Student: The site on this putative restriction endonuclease domain-containing protein from Cyanophyceae mixes the backbone amides of a strand with greasy and charged side chains on nearby helices. How can a minibinder satisfy them all?

The target sequence is MIQALPKVTTFDEFVEFLPENSGVRYELHNGNIVEMAQPVGDHEESKGFLTVKLSRLIDRLDLPYLIPNQVIVRPEGKDSGYFPDILVVNRANLPNEPRWKKESVLSQGASIPLAIEIVSTNWRDDYHLKFADYEEMGVCEGIQRV

The starting binder is MIDEDEYTEVAALRVREGGNRIMFSVEHGGIKLIIIINKTDNSKELLQPVIEVIAEYYKYRSRDDGKDDDGEDDDEAFIKLLEKILRRFERR

Predicted starting complex, target first:
């Protein structure tokens, strides 16, 4: 058996992959397509609770923010694409996002004032490793790569 | 000089601040939240209300689980610590 080299999927290939594979949730992690588990009720209840409270906060503060559902967050210049559980988007910055209108892709921290991931601590240990990668790559790219 | 990353008695809270963002990792009752606030024009005004939403969320989960009095005392102390520490980071 010939072992194939690990196939690195580019972000553009991932975006083209998603419509053809819509029955399962996927993310792109440093060139690797990762199948995401179907969320359980506790996860969805938590997401619902937080979404309602954040929506009321956005209205109360009269902020130009949205909470969309299926937006890909791409760290600039990387082959990674994440779907945060709750993504708050600054509508005022969307004209600066070149892949927003046609692909629902955001790459700029100015577009994303707030993101929340909801993780059950009864997940397997390899999910914690993914978590560290997500923290390093995704919305956290501004943590000073100096 | 806060010990939240290493030796926090409330082990479920980690706070990191750097550059243009504030990141929280809050774990309680079997659920971990990772919250990322990017420092933008209005990000300081977001910090306190978001902390209050997180506190409401964990209080909601504690009551819904039907935990006994010991669990509720820990939850309340955890929420107060979260609010106090995050307010310190908001003020700097």
């Amino acid at each position: 058996m010939i072992q194939a080299l690990p196939k690195v999927t580019t972000f553009d290939e991932f975006v083209e992959f998603l419509p053809e594979n819509s029955g399962v949730r996927y993310e792109l992690h440093n060139g690797n397509i990762v199948e995401m588990a179907q969320p359980v009720g506790d996860h969805e209840e938590s997401k619902g609770f937080l979404t309602v409270k954040l929506s009321r906060l956005i209205d109360r503060l009269d902020l130009p923010y949205l909470i969309p559902n299926q937006v890909i967050v791409r760290p600039e210049g990387k082959d990674s694409g994440y779907f945060p559980d709750i993504l708050v988007v600054n509508r005022a910055n969307l004209p600066n996002e070149p892949r927003w209108k046609k692909e629902s892709v955001l790459s700029q921290g100015a577009s994303i004032p707030l993101a929340i991931e909801i993780v059950s601590t009864n997940w397997r240990d390899d999910y914690h490793l993914k978590f560290a990668d997500y923290e390093e790559m995704g919305v956290c790219e501004g943590i000073q790569r100096v | 000089m806060i010990d939240e990353d290493e030796y926090t008695e409330v082990a479920a809270l980690r706070v990191r601040e750097g550059g243009n963002r504030i990141m929280f990792s809050v774990e309680h009752g079997g659920i971990k939240l990772i919250i990322i606030i990017n420092k933008t024009d209005n990000s300081k005004e977001l910090l306190q209300p978001v902390i209050e939403v997180i506190a409401e969320y964990y209080k909601y989960r504690s009551r819904d689980d039907g935990k006994d009095d010991d669990g509720e005392d820990d939850d309340e102390a955890f929420i107060k610590l979260l609010e106090k520490i995050l307010r310190r980071f908001e003020r700097r």

Tutor: Initially, the binder's third strand pairs with target residues Pro113 to Val119, while its helix lies along the target helix bearing Leu50 and Leu57. All structures and binding changes here are computed, with no measurement to confirm them. Each design mutates the parent, the best binder so far.

Student: What happens with p.Gly19Trp, p.Glu27Ala and p.Leu33Asn?

Tutor: Predicted affinity decreases sharply. On the third strand, Leu33 rested against target Leu50 and Ile118; polar Asn33 turns to target Val119 and Ser120 as the binder shifts. Ala27 loses target Thr121, and Trp19 only grazes the target. Lost hydrophobic contact is a plausible cause.

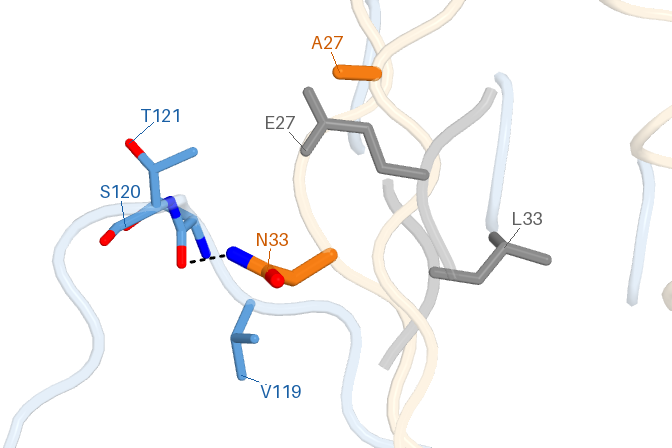
Binder p.Leu33Asn and p.Glu27Ala near target Val119, Ser120 and Thr121, with old side chains gray (overlaid on the new pose), new ones orange and target residues blue. Only one of the repeated predictions is pictured each time, with dashes for its possible hydrogen bonds; some don't hold up in repeat predictions, and the text doesn't count them.

Student: And p.Asn20Arg with p.Pro49Val?

Tutor: The pair is predicted to improve binding, and this design becomes the parent. Loop residue Arg20 finds no lasting partner, while Val49 touches target Leu57 as proline did. Nearby, binder Thr40 and Leu46 gain target Pro113. Replacing proline may let the helix settle, though neither mutation is tested alone.

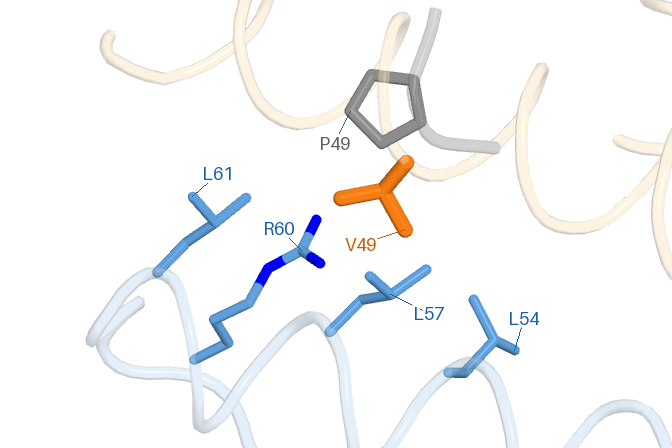
Binder p.Pro49Val beside target Leu54, Leu57, Arg60 and Leu61.

Student: What about p.Lys32Ser, p.Ile34Lys and p.Glu52Arg?

Tutor: That design is far less likely to bind, by the model. Both strand positions keep their backbone hydrogen bonds, but Lys34 loses isoleucine's contact with target Phe131. On the helix, Arg52 gives up target Leu57 and the salt bridge to target Arg60, which it may now repel.

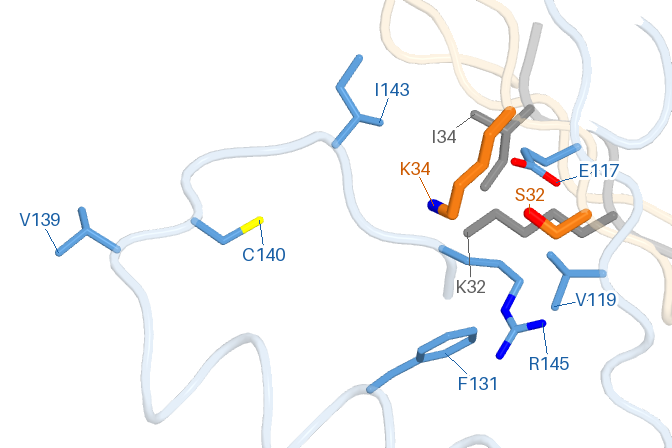
Binder p.Ile34Lys and p.Lys32Ser near target Glu117, Val119 and Phe131.

Student: How do p.Glu52Ile and p.Tyr57Arg fare?

Tutor: They are predicted to destabilize the complex greatly. Tyr57 covered target Ser46, Phe49 and Leu50, and Glu52 paired with target Arg60. The binder now docks differently, with Arg57 at target Asp42 and Ile52 at target Tyr127 and Phe131. Those gains apparently cannot replace the original helix contacts.

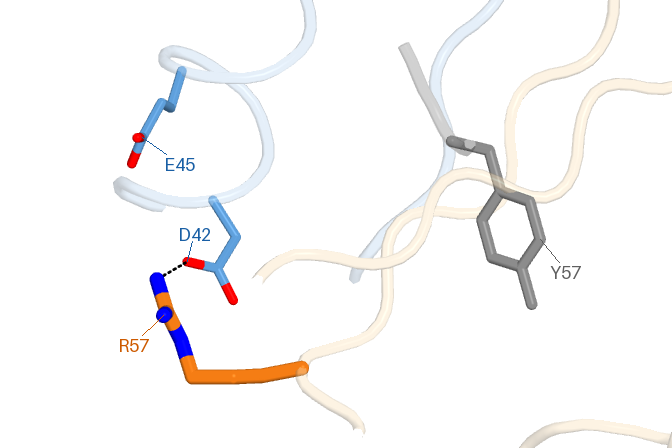
Binder p.Tyr57Arg near target Asp42 and Glu45, with the old binder overlaid on the new pose.

Student: Suppose we take p.Ile36Met, p.Val53Phe and p.Tyr60Phe.

Tutor: Predicted affinity decreases steeply. Without its hydroxyl, Phe60 cannot hydrogen-bond to target Glu45, and it leaves target Phe49 too. Phe53 trades target Leu54 for Leu50, while Met36 reaches target Tyr134. The binder moves, perhaps because a ring crowds valine's place between the helices.

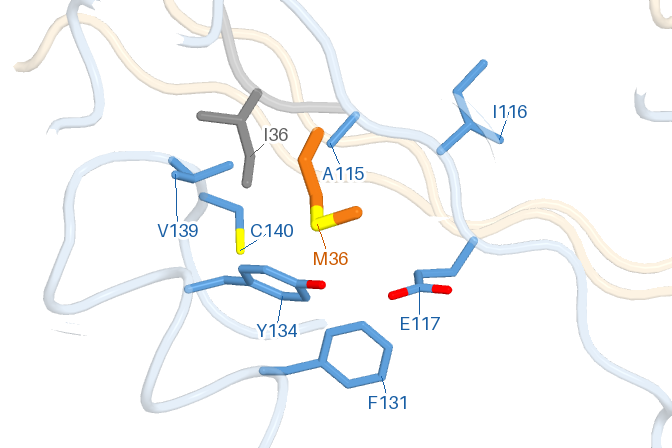
Binder p.Ile36Met near target Ala115, Ile116 and Tyr134.

Student: What of p.Leu33Thr and p.Asn38Arg?

Tutor: They are predicted to impair binding severely. Shorter Thr33 loses target Leu50 and only brushes Ile118. At the strand's end, Arg38 keeps the backbone pairing but loses asparagine's hydrogen bond to the target Ile112 backbone. Either loss could explain the displaced binder.

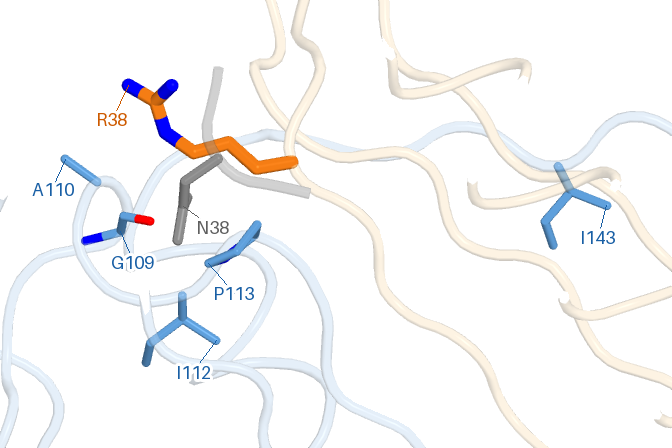
Binder p.Asn38Arg near target Gly109, Ala110, Ile112 and Pro113.

Student: And p.Ile31Leu, p.Ile34Asn and p.Ile36Glu, all on the third strand?

Tutor: By the model, binding becomes much less likely. Leu31 keeps its neighbors and adds target Ile118, but Asn34 loses target Phe131 and Glu36 loses target Ile143. Their backbone hydrogen bonds survive a shift in position, suggesting that strand pairing needs hydrophobic support.

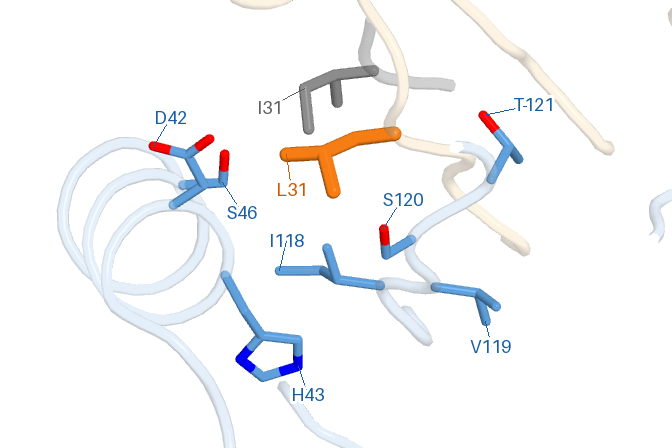
Binder p.Ile31Leu near target Asp42, Ile118 and Ser120.

Student: What comes of p.Ile37Ala with p.Leu46Met?

Tutor: Predicted affinity decreases. Position 37 hardly meets the target in either form, and Met46, on the helix, keeps target Pro113 and Leu114 while adding Tyr65. These contacts leave the decline unexplained.

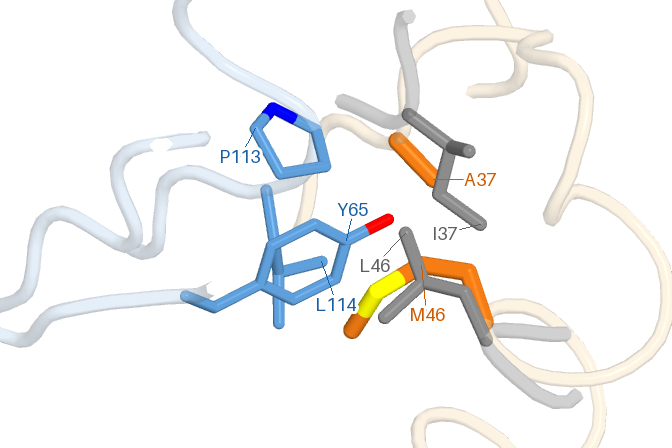
Binder p.Leu46Met and p.Ile37Ala near target Tyr65, Pro113 and Leu114.

Student: How about p.Arg21Ile and p.Ile37Lys?

Tutor: This pair is predicted to destabilize the complex. Ile21, on the second strand, gains target Tyr134 and Glu135, and Lys37 reaches target Leu114. However, the binder slides, and its Asn38, Thr40 and Asn42 lose target Ile112, Pro113 and Leu63 respectively, which may outweigh the gains.

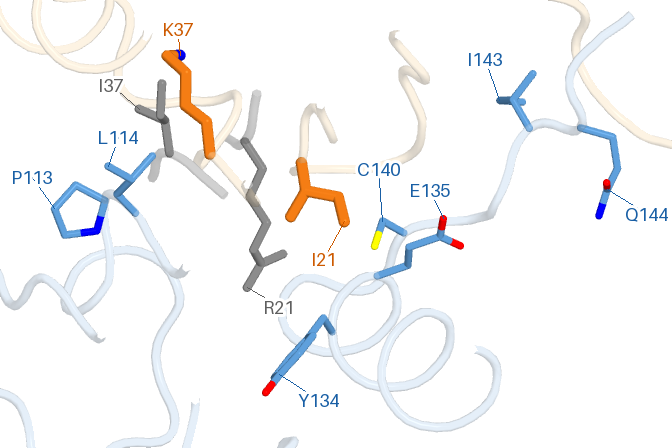
Binder p.Arg21Ile and p.Ile37Lys near target Leu114, Tyr134 and Glu135.

Student: What do p.Ile34Arg and p.Val49Tyr do?

Tutor: They bring a large decrease in predicted affinity. Arg34 still touches target Phe131, and Tyr49 adds target Leu61 to Leu57, but binder Thr40, Asn42 and Leu46 each lose contact. A charge beside the target's ring, or extra bulk on the helix, could be responsible.

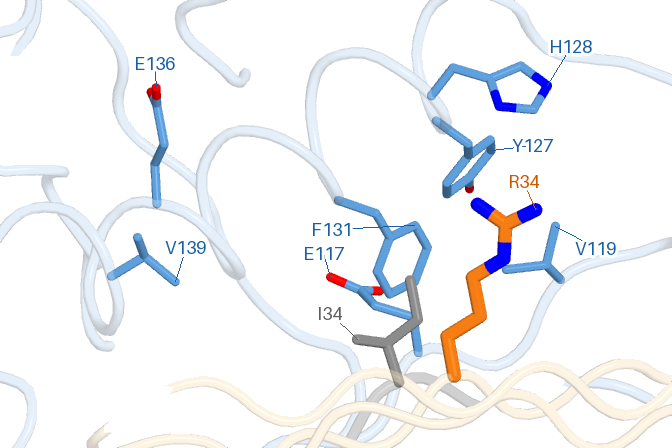
Binder p.Ile34Arg near target Glu117, Val119 and Phe131.

Student: And p.Ile34His with p.Ile37Phe?

Tutor: The model makes this design less likely to bind. His34 retains target Glu117 and Phe131, Phe37 stays peripheral, and binder Leu46 loses target Leu114. So little changes that the cause is unclear, though histidine is more polar than isoleucine.

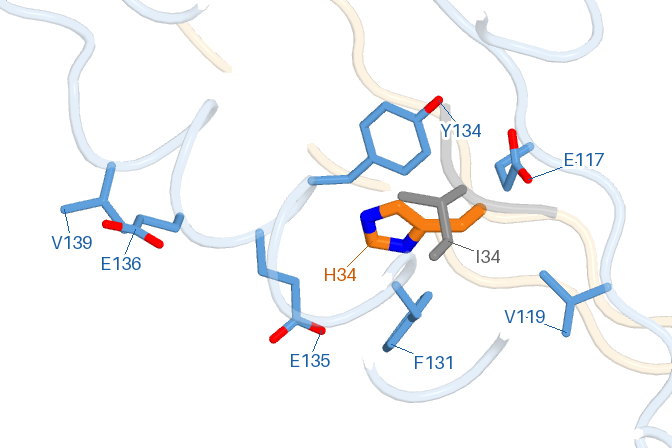
Binder p.Ile34His near target Glu117, Phe131 and Tyr134.

Student: What follows from p.Leu33Met, p.Ile37Glu and p.Val53Ile?

Tutor: Predicted affinity decreases greatly. Met33 keeps target Leu50 but loses Ile118, Ile53 adds target Leu50, and Glu37 scarcely engages. The binder shifts, breaking the backbone pairing of its Gly30 with target Thr121. Shape may matter here as well as hydrophobicity.

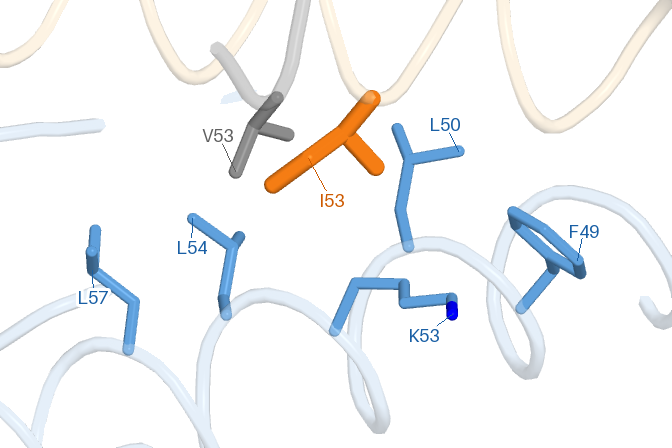
Binder p.Val53Ile among target Leu50, Lys53 and Leu54.

Student: What about p.Arg16Met, p.Ile31Gln and p.Lys32Arg?

Tutor: Together they are predicted to stabilize the complex, so this design becomes the parent. On the first strand, Arg16 had no lasting partner, whereas Met16 lies against target Phe131 and Glu135. Gln31 exchanges contacts with target Asp42 and Ser120 for Ile118 and a hydrogen bond to Ser46. Arg32 adds target Tyr127. Binder Arg61 gains a salt bridge to target Asp42, although binder Tyr57 loses target Ser46 and Phe49. Wider coverage and well-matched polar groups probably help, but the credit cannot be divided.

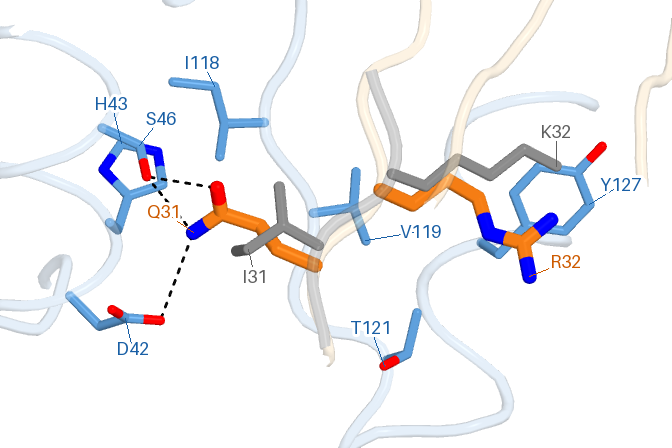
Binder p.Lys32Arg and p.Ile31Gln near target Ser46, Ile118, Val119 and Tyr127.

Student: How do p.Ile36Phe and p.Asn38Arg compare with that parent?

Tutor: They are predicted to impair binding. Phe36 keeps target Tyr134, but Arg38 again lacks the hydrogen bond to target Ile112. The binder is displaced, with Met16 leaving target Phe131 and Arg32 leaving target Tyr127. The larger side chains may disturb the sheet's fit.

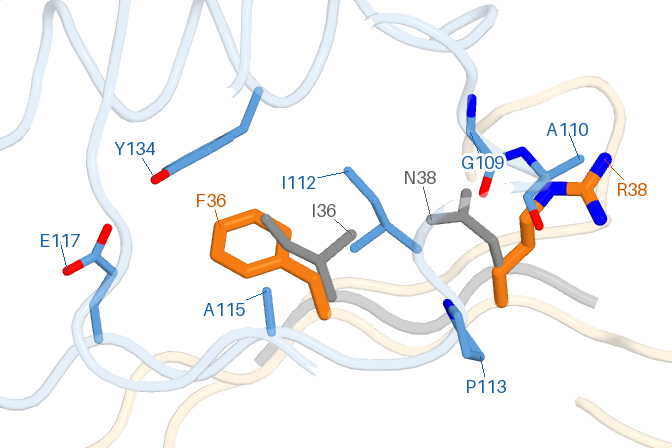
Binder p.Ile36Phe and p.Asn38Arg near target Ile112, Ala115 and Tyr134.

Student: And p.Met23Arg with p.Ile34Ser?

Tutor: Predicted affinity decreases. Met23, on the second strand, covered target Phe131, Glu135 and Cys140, while Ile34 covered target Lys130, Phe131 and Tyr134. Neither replacement keeps those contacts, which probably leaves the aromatic patch poorly buried.

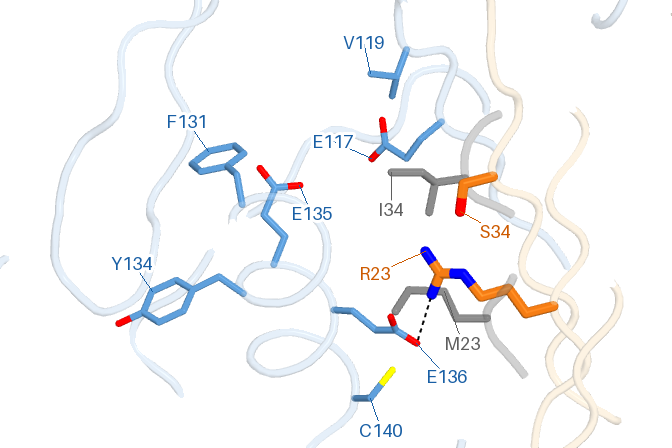
Binder p.Ile34Ser and p.Met23Arg near target Phe131, Tyr134, Glu135 and Cys140.

Student: What happens with p.Arg21His, p.Met23Arg and p.Tyr57Arg?

Tutor: The complex is predicted to be strongly destabilized. Arg23 now forms a salt bridge with target Glu135, but both it and His21 lose target Cys140. Arg57 reaches target Ser46 and Phe49 but abandons Leu50, as does binder Leu33 in the altered pose. The new polar bonds seem poor compensation for lost hydrophobic contact.

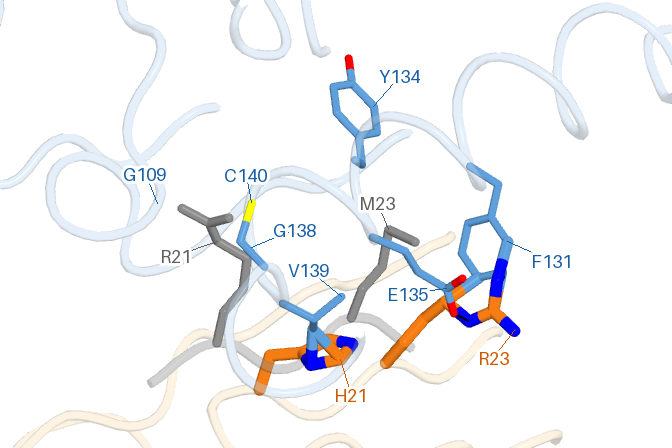
Binder p.Arg21His and p.Met23Arg near target Phe131, Glu135 and Cys140.

Student: And p.Asn38Arg, p.Val53Ala and p.Tyr57Arg?

Tutor: This design is much less likely to bind, by the model. Arg57 forms salt bridges with target Asp42 and Glu45, and Arg38 hydrogen-bonds to target Gly109 instead of Ile112. But the binder shifts, Ala53 loses target Leu54 and Arg57 loses target Leu50, plausibly loosening the helix.

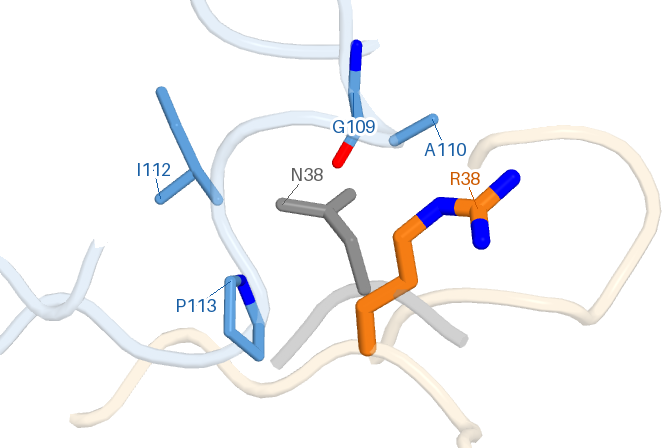
Binder p.Asn38Arg near target Gly109, Ala110, Ile112 and Pro113.

Student: What of p.Leu33Val, p.Ile36Val and p.Leu46Lys?

Tutor: They are predicted to impair binding. The shorter valines lose target Ile116 and Tyr134 respectively. Lys46 hydrogen-bonds to the target Pro113 backbone but gives up Tyr65 and Leu114. Each mutation thins the hydrophobic contact, a likely explanation.

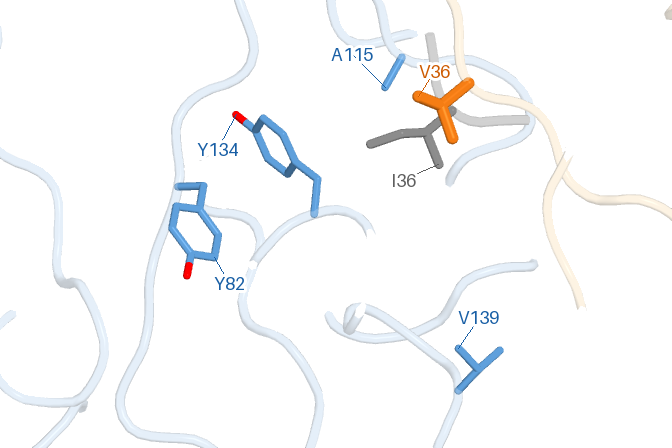
Binder p.Ile36Val near target Ala115, Tyr134 and Val139.

Student: How do p.Gln31Asn, p.Val53Tyr and p.Glu56Met fare?

Tutor: Predicted affinity decreases drastically. Shorter Asn31 loses the hydrogen bond to target Ser46. Tyr53 takes over that partner but leaves target Lys53 and Leu54, and Met56 loses target Phe49. The binder moves, consistent with a poor fit at position 53.

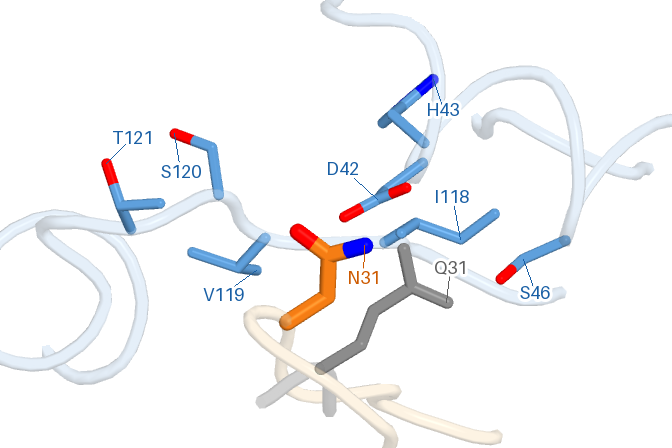
Binder p.Gln31Asn near target Asp42, Ser46 and Ile118.

Student: Which design is best overall?

Tutor: The one carrying p.Arg16Met, p.Asn20Arg, p.Ile31Gln, p.Lys32Arg and p.Pro49Val. Its predicted binding is far better than the starting binder's, with a confidently modelled interface.

Its sequence is MIDEDEYTEVAALRVMEGGRRIMFSVEHGGQRLIIIINKTDNSKELLQVVIEVIAEYYKYRSRDDGKDDDGEDDDEAFIKLLEKILRRFERR

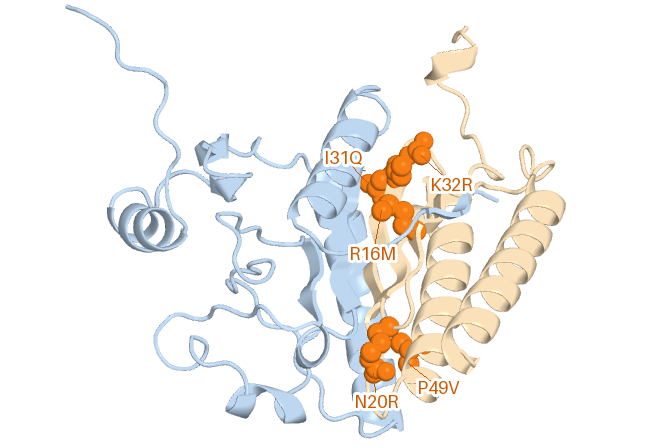
The final complex, with the target pale blue, the binder pale orange and side chains that differ from the start as orange spheres.

Student: So what does this target want from a binder?

Tutor: The predictions favor a paired strand with hydrophobic support on both faces, though mutations came in groups, so individual preferences are inferred. On one face, binder Leu33 meets target Leu50, Ile116 and Ile118. On the other, binder Ile34 and Ile36, with Met16 and Met23, cover the patch around target Phe131 and Tyr134. Polar side chains suit the ends: binder Gln31 for target Ser46, Arg32 for target Tyr127 and Asn38 for the target Ile112 backbone.

Along the binder's helix, the predictions favor Leu46, compact valines at 49 and 53, Glu52 opposite target Arg60, and tyrosines at 57 and 60. They argue against polar or charged residues at 34, resizing 33, 36 or 53, arginine at 23, 38 or 57, and trading hydrophobic contact for a salt bridge.